Design review of a minibinder against Cas2

The starting design was a 65-residue minibinder with three helices, the first and third of which lay against its target, the bacterial CRISPR-associated endoribonuclease Cas2.

Target sequence: MLIISYDIANDKIRTKFSKFLTKYGRRIQYSVYEIQNSDRLLSVIQAEIEGTFEPQFSPADTVLIVPISLADEKKIIKYGYGANDDLDFLFIE

Starting design: SEAIENAFIDYVDGIVKGAASTAEAVRLTSELVRTTPNPSLRAIAELYYERRQQRLREERAAALQ

The predicted pose of the binder on its target:
């Protein structure tokens, strides 16, 4: 599993980056994505970031990629309402 | 399609940049979320709404300092 967190100032670039990540995973927080099948996808995602997005970053923009083993996925601790399953219905109506 | 989504991004970005205030940008993007039936386009409006709402909170917090 990959956890990808980003802080991108430009609204248009941030929105395009979010759309790009949606192709591979799901949004678990406003600027955090969870991506399964990380071994093959990591190089694909890195290539797109380096080739398309990083050239457009402002000096303060950052992307963090955290690889998590299958064993450590079971150790993830979440607090707050409804887990991340309820995030999708907030965008309906 | 990707072309339609990119055109919609440009449209929403123009609305936000043309808004008279952050509060107006929040209102306009909130209306787009409520009135956009296509899920992919609605998700774009939601991302803009969330960012503008965060900015509005930051501006209000700074005004109290």
């Amino acid at each position: 599993m990959l956890i990808i967190s980003y802080d991108i100032a430009n609204d248009k670039i941030r929105t395009k980056f979010s759309k790009f990540l949606t192709k591979y995973g799901r949004r678990i927080q406003y600027s955090v994505y969870e991506i399964q099948n990380s071994d093959r996808l990591l190089s694909v995602i890195q290539a797109e970031i380096e080739g398309t997005f990083e050239p457009q970053f402002s000096p303060a923009d950052t992307v963090l990629i955290v690889p998590i083993s299958l064993a450590d996925e079971k150790k993830i601790i979440k607090y707050g309402y409804g887990a991340n399953d309820d995030l999708d219905f907030l965008f309906i109506e | 399609s990707e072309a339609i989504e990119n055109a919609f991004i440009d449209y929403v970005d123009g609305i936000v940049k043309g808004a008279a205030s952050t509060a107006e940008a929040v209102r306009l993007t909130s209306e787009l979320v409520r009135t956009t039936p296509n899920p992919s386009l609605r998700a774009i409006a939601e991302l803009y709404y969330e960012r503008r709402q965060q900015r509005l909170r930051e501006e209000r917090a700074a005004a109290l300092q």

Binder residues I9, I44, L47 and Y48 covered a target helix running through K12, T15, S18 and K19. Salt bridges surrounded them: binder E5 paired with target K19, D10 with target K12, E50 with target R27, and R51 and R52 with target D11. Below, residues belong to the binder unless assigned to the target.

All structures were computed, and the effect of each change was inferred from the predicted interface rather than measured. Each variant was built on and compared with the best design so far, called the working design.

N6D with S40E was predicted to boost binding, and both changes were kept. N6, on the first helix, had hydrogen-bonded to target K19, whereas D6 only grazed target K16. Position 40 made no stable contact before or after. The contacts do not explain the gain, though added negative charge may suit this lysine-rich surface.

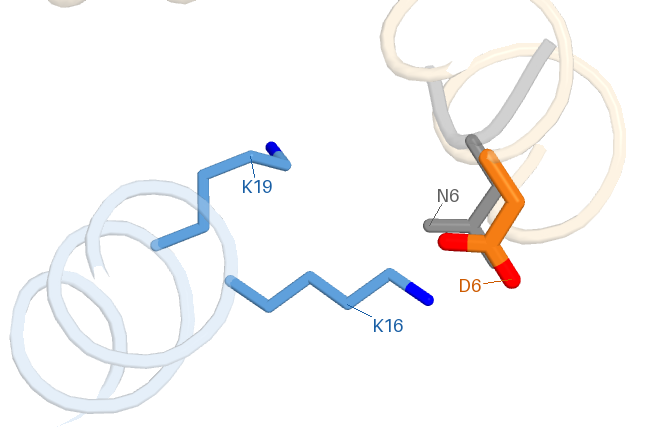
N6D beside target K16 and K19, with the old side chain in gray, the new one in orange and target residues in blue. Dashes in these pictures mark polar contacts in a single prediction; the text counts only contacts that most of the models share.

I9K with L47F was expected to reduce affinity sharply. I9 had rested against target K12, T15 and K16, and L47 against target T15 and S18, but the variant could not be placed reliably. A lysine among lysines may have been repelled, or the phenylalanine may have been too bulky.

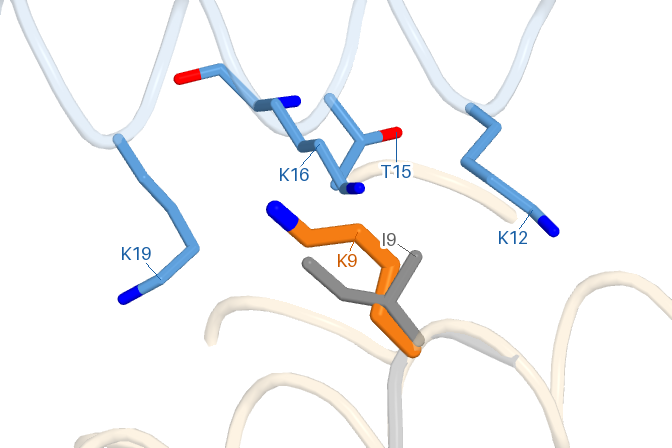
I9K laid onto the earlier design's pose, near target K12, T15, K16 and K19.

Combining E2Q and Y48G greatly diminished predicted binding. E2 had paired with target K23, while Y48 had covered target D11 and T15 and hydrogen-bonded to the backbone of target K12. No dependable pose emerged. Glycine removes the ring and tends to weaken helices, although its effect was not separated from the lost charge.

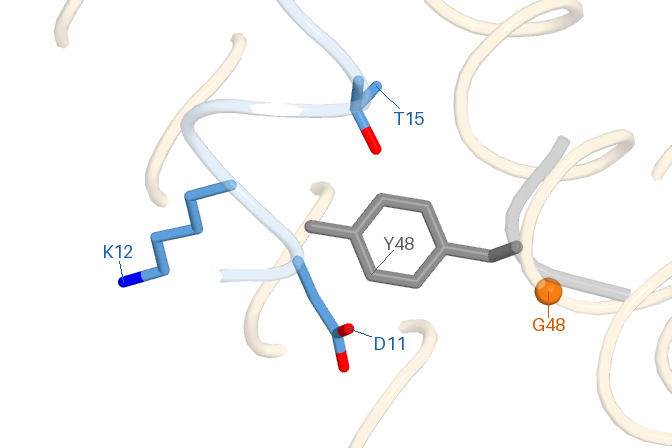
Y48G with target D11, K12 and T15.

L47S and E50F, both on the third helix, were expected to reduce affinity. Serine hydrogen-bonded to target T15 but gave up leucine's contact with target S18. F50 still lay against target Y30 but could not form the salt bridge to target R27. R51 also lost its pairing with target D11, and the variant was set aside.

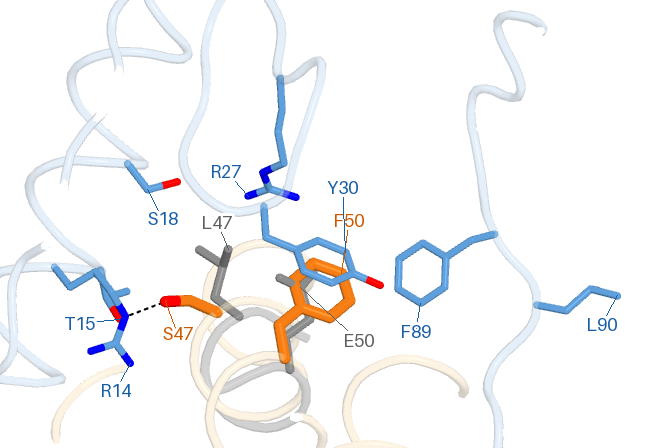
E50F and L47S among target residues including T15, S18, R27 and Y30.

Together, S30A, A43L and E46I were predicted to boost binding, and they entered the working design. Position 30 stayed clear of the target, L43 brushed target K19 and T22, and position 46 traded a glancing contact with target D88 for one with target R27. I44 gained packing against target T15 and E40 a backbone hydrogen bond with target K19. A closer fit there may have outweighed the loss of R51's bridge to target D11.

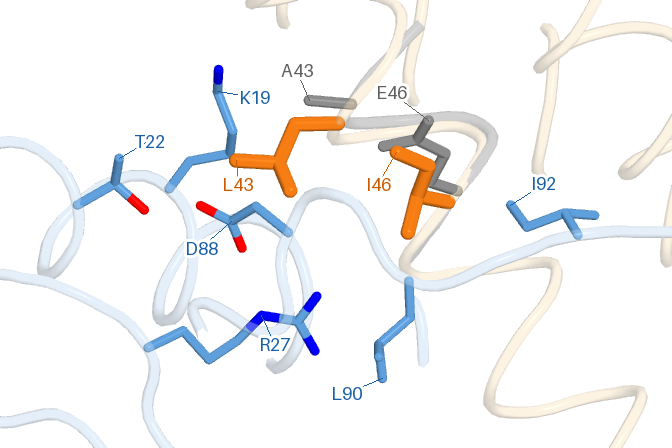
E46I and A43L near target residues including K19, T22, R27 and D88.

For E5D with D13A, the expectation was reduced affinity. D5 preserved the salt bridge to target K19, while A13 lost aspartate's packing against target K12. That packing may have mattered more than relieving the like-charge approach to target D11, though the shorter acid at position 5 could share the blame.

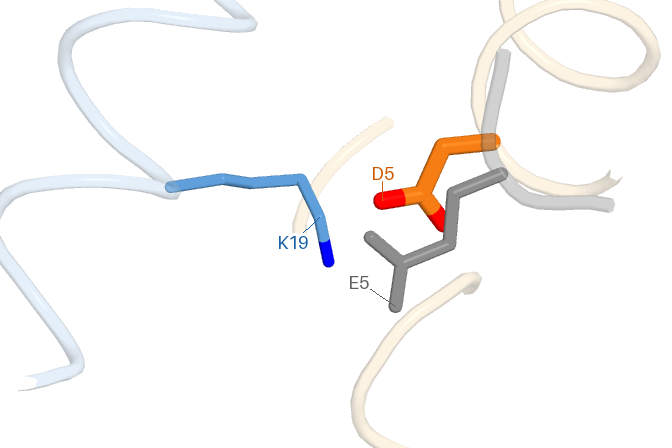
E5D beside target K19.

I9E with I46E was predicted to diminish binding. E9 hydrogen-bonded to target T15 and E46 formed a salt bridge with target R27. However, packing was lost between position 9 and target K16, D13 and target K12, and Y48 and target T15. The new polar contacts apparently did not repay the disruption around the former isoleucine.

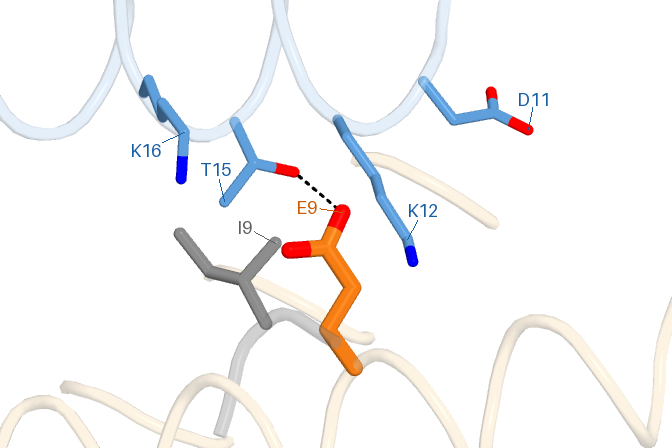
I9E with target D11, K12, T15 and K16.

Y49F with Q54R was expected to reduce affinity substantially. F49 lost tyrosine's faint contact with target I92, and R54 reached target Y30, which glutamine had not engaged. The binder also shifted on the target, making the loss hard to assign to either site.

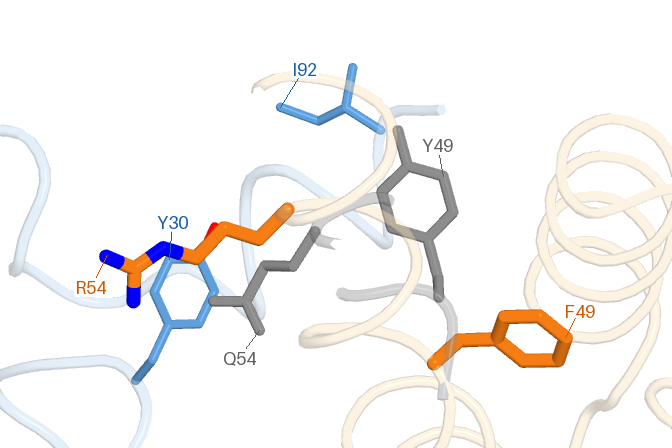
Y49F and Q54R with target Y30 and I92.

R52Q with Q54H enhanced the expected affinity and was carried forward. R52 had paired with target D11 but sat close to the positive target R14. Neutral Q52 held target D11 through a hydrogen bond, and H54 settled against target Y30. R51 regained its bridge to target D11 and bonded to the backbone of target I8 and A9, perhaps because a competing arginine was gone.

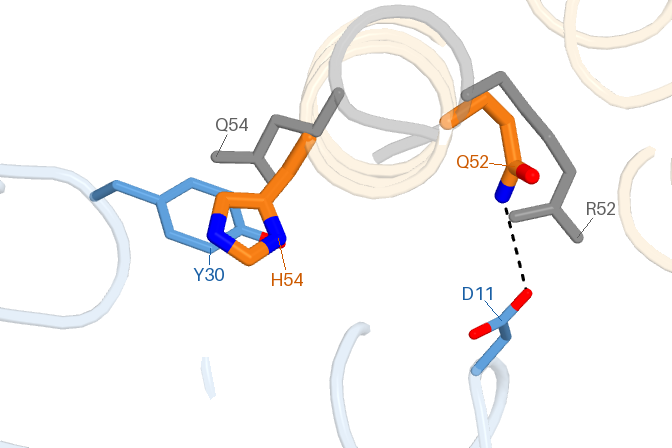
R52Q and Q54H with target D11 and Y30.

The variant carrying E5D, L47S and H54L was predicted to diminish binding markedly. D5 still paired with target K19, but S47 again lost target S18, and L54 left target Y30. R51 also lost its bonds to target A9, D11 and Y30, suggesting a looser hold along the third helix.

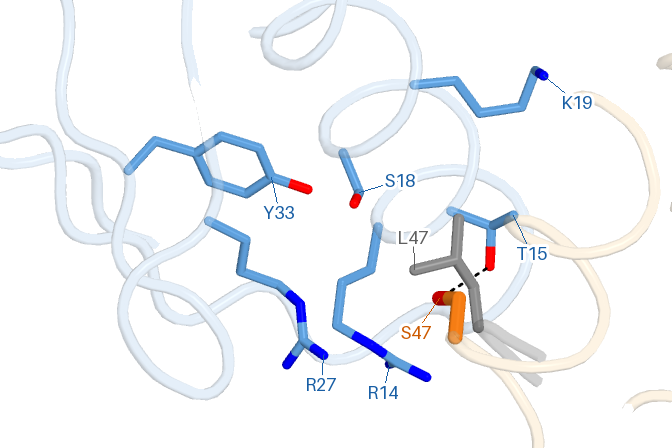
L47S among target residues including T15, S18 and K19.

F8Y with Y49F left the expected affinity essentially unchanged, and the working design stayed as it was. Neither position contacted the target consistently, with or without its hydroxyl group.

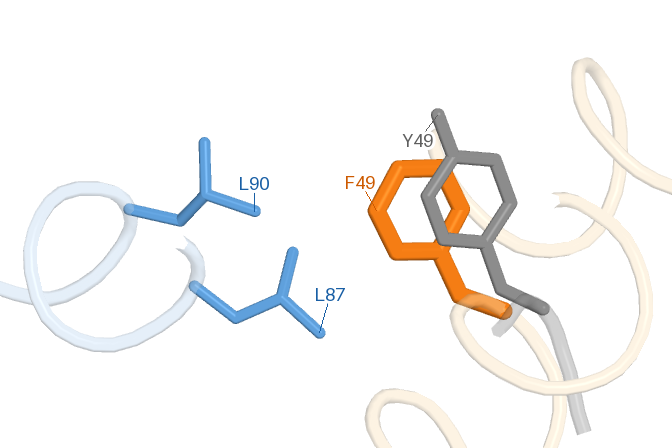
Y49F with target L87 and L90.

D10E, L43W, R51M and R55N together were expected to reduce affinity severely. E10 kept the bridge to target K12, and W43 lay against target K19, T22 and L90. Methionine at 51 offered packing but none of arginine's polar bonds, and N55 gave up a further bridge to target D11. Losing the positive partners of that aspartate is a plausible cause, though L47 also slipped off target S18.

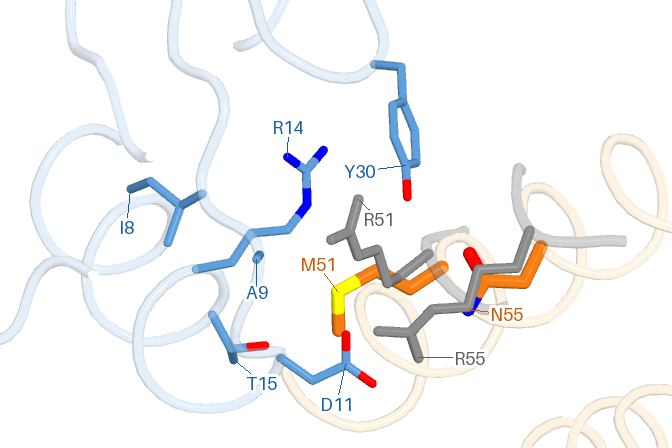
R51M and R55N with target I8, A9, D11, R14, T15 and Y30.

The combination of F8Y, P37E, N38D and Y49F was predicted to boost binding and became the working design. Only F49 engaged the target, packing against its F91. Elsewhere, D6 paired with target K16 and K17 with target D11, while Y48 and Q52 lost hydrogen bonds. Since F8Y and Y49F alone had been neutral, the loop changes P37E and N38D seem to have made the difference indirectly, perhaps through charge or helix placement.

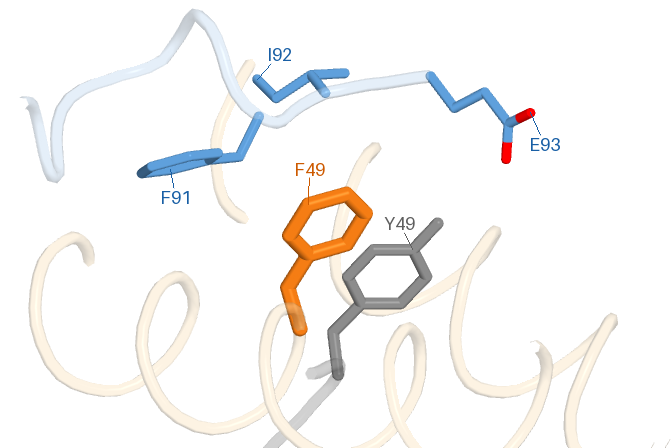
Y49F with target F91, I92 and E93.

With F49L and H54E, predicted binding was strongly diminished. Leucine lost the aromatic contact with target F91. E54 stayed against target Y30 and paired with target R14, but R51 lost its hydrogen bonds to target A9 and Y30. The added salt bridge apparently could not offset these losses.

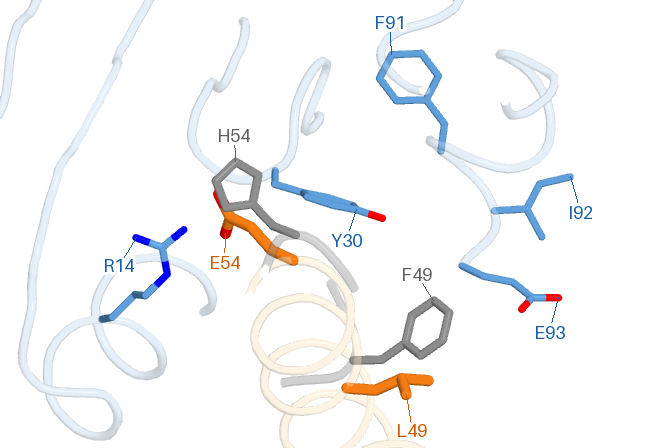
H54E and F49L near target residues including R14, Y30 and F91.

E40W, L43Y, I44E and E50A were jointly expected to reduce affinity greatly. The original residues at 40, 43 and 44 had all leaned on target K19, and E50 had paired with target R27. The variant found no convincing placement, possibly because large rings and a charge disturbed this snug patch just as salt bridges were removed.

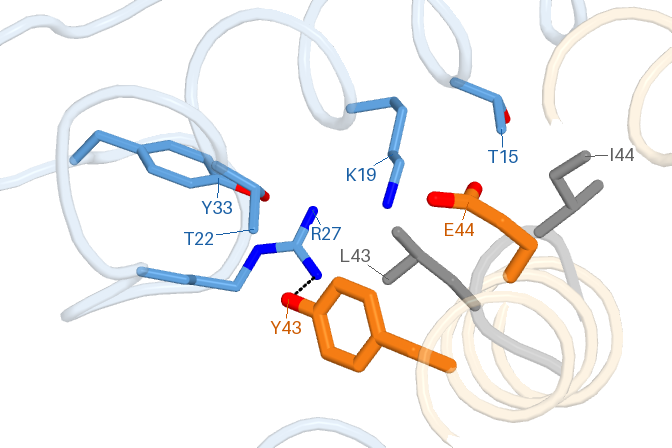
L43Y and I44E with target T15, K19, T22, R27 and Y33.

I9V, D10P, F49A and E50I were predicted to diminish binding steeply, leaving the pose uncertain. The changes removed the acids facing target K12 and R27 and the ring against target F91, and shortened a central hydrophobic residue. Proline may also have distorted the first helix.

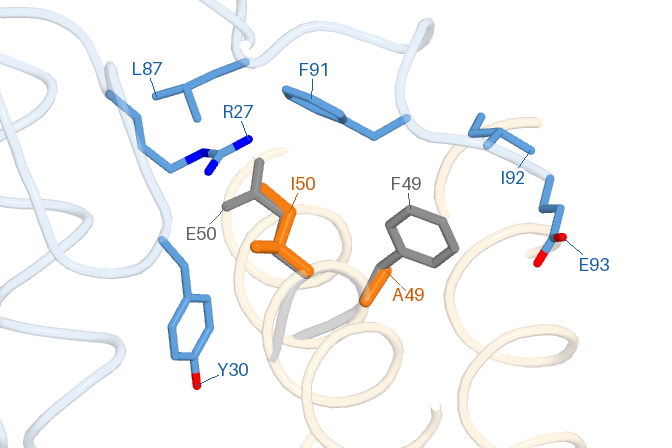
E50I and F49A laid onto the earlier design's pose, near target residues including R27, Y30 and F91.

For D13Y, R51K and Q52M, a large reduction in affinity was expected. Y13 lay against target D11, while K17 lost its bridge to that residue and M52 made no lasting contact. K51 still paired with target D11 but lacked the hydrogen bonds to target A9 and Y30, suggesting that charge alone could not replace arginine's branched head group.

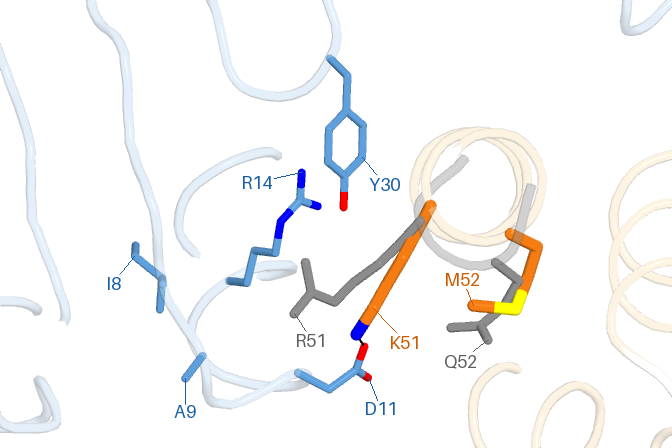
R51K and Q52M with target I8, A9, D11, R14 and Y30.

E5K with E40Y was predicted to diminish binding considerably. Both glutamates had formed salt bridges with target K19. K5 now placed a like charge beside it, and Y40 disengaged. E2 took up a bridge to that lysine, but this seemingly did not compensate.

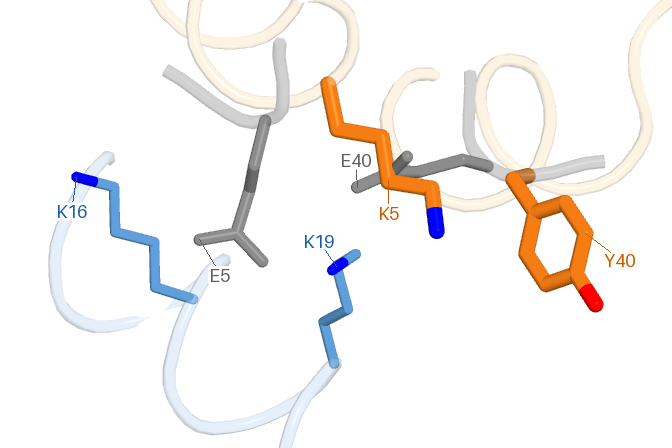
E5K and E40Y with target K16 and K19.

The best design overall carried N6D, F8Y, S30A, P37E, N38D, S40E, A43L, E46I, Y49F, R52Q and Q54H. Its interface was modelled with confidence, and the changes together were expected to enhance affinity greatly over the start.

Final design: SEAIEDAYIDYVDGIVKGAASTAEAVRLTAELVRTTEDPELRLIAILYFERQQHRLREERAAALQ

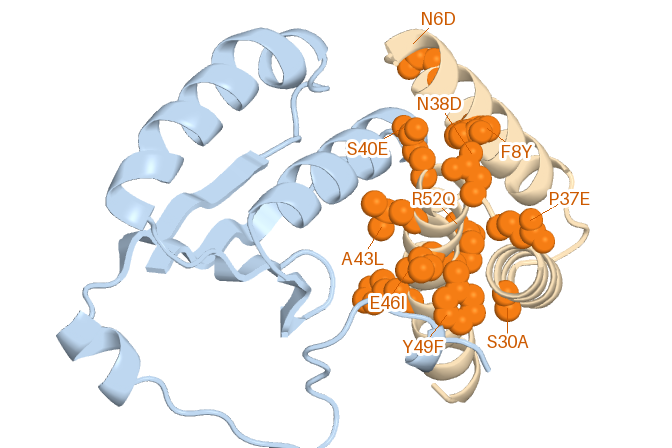
The final complex, with the target in pale blue, the binder in pale orange and side chains that differ from the start as orange spheres.

The predictions favored a hydrophobic center of I9, L43, I44, L47 and Y48 over the target helix from D11 to T22, bordered by acids: E5 and E40 for target K19, D6 for target K16, D10 for target K12 and E50 for target R27. Around target D11 they favored K17 and an arginine at 51 that also bonded to target A9 and Y30, with a neutral residue at 52. Rings at 49 and 54 completed the interface, phenylalanine against target F91 and histidine against target Y30.

Because changes came in groups, these individual preferences remain inferences. The predictions argued against charge at 9 or 44, small residues at 47 or 48, proline in the first helix, positive charge facing target K19, and replacing R51. They also disfavored gaining a salt bridge at the cost of established packing and hydrogen bonds.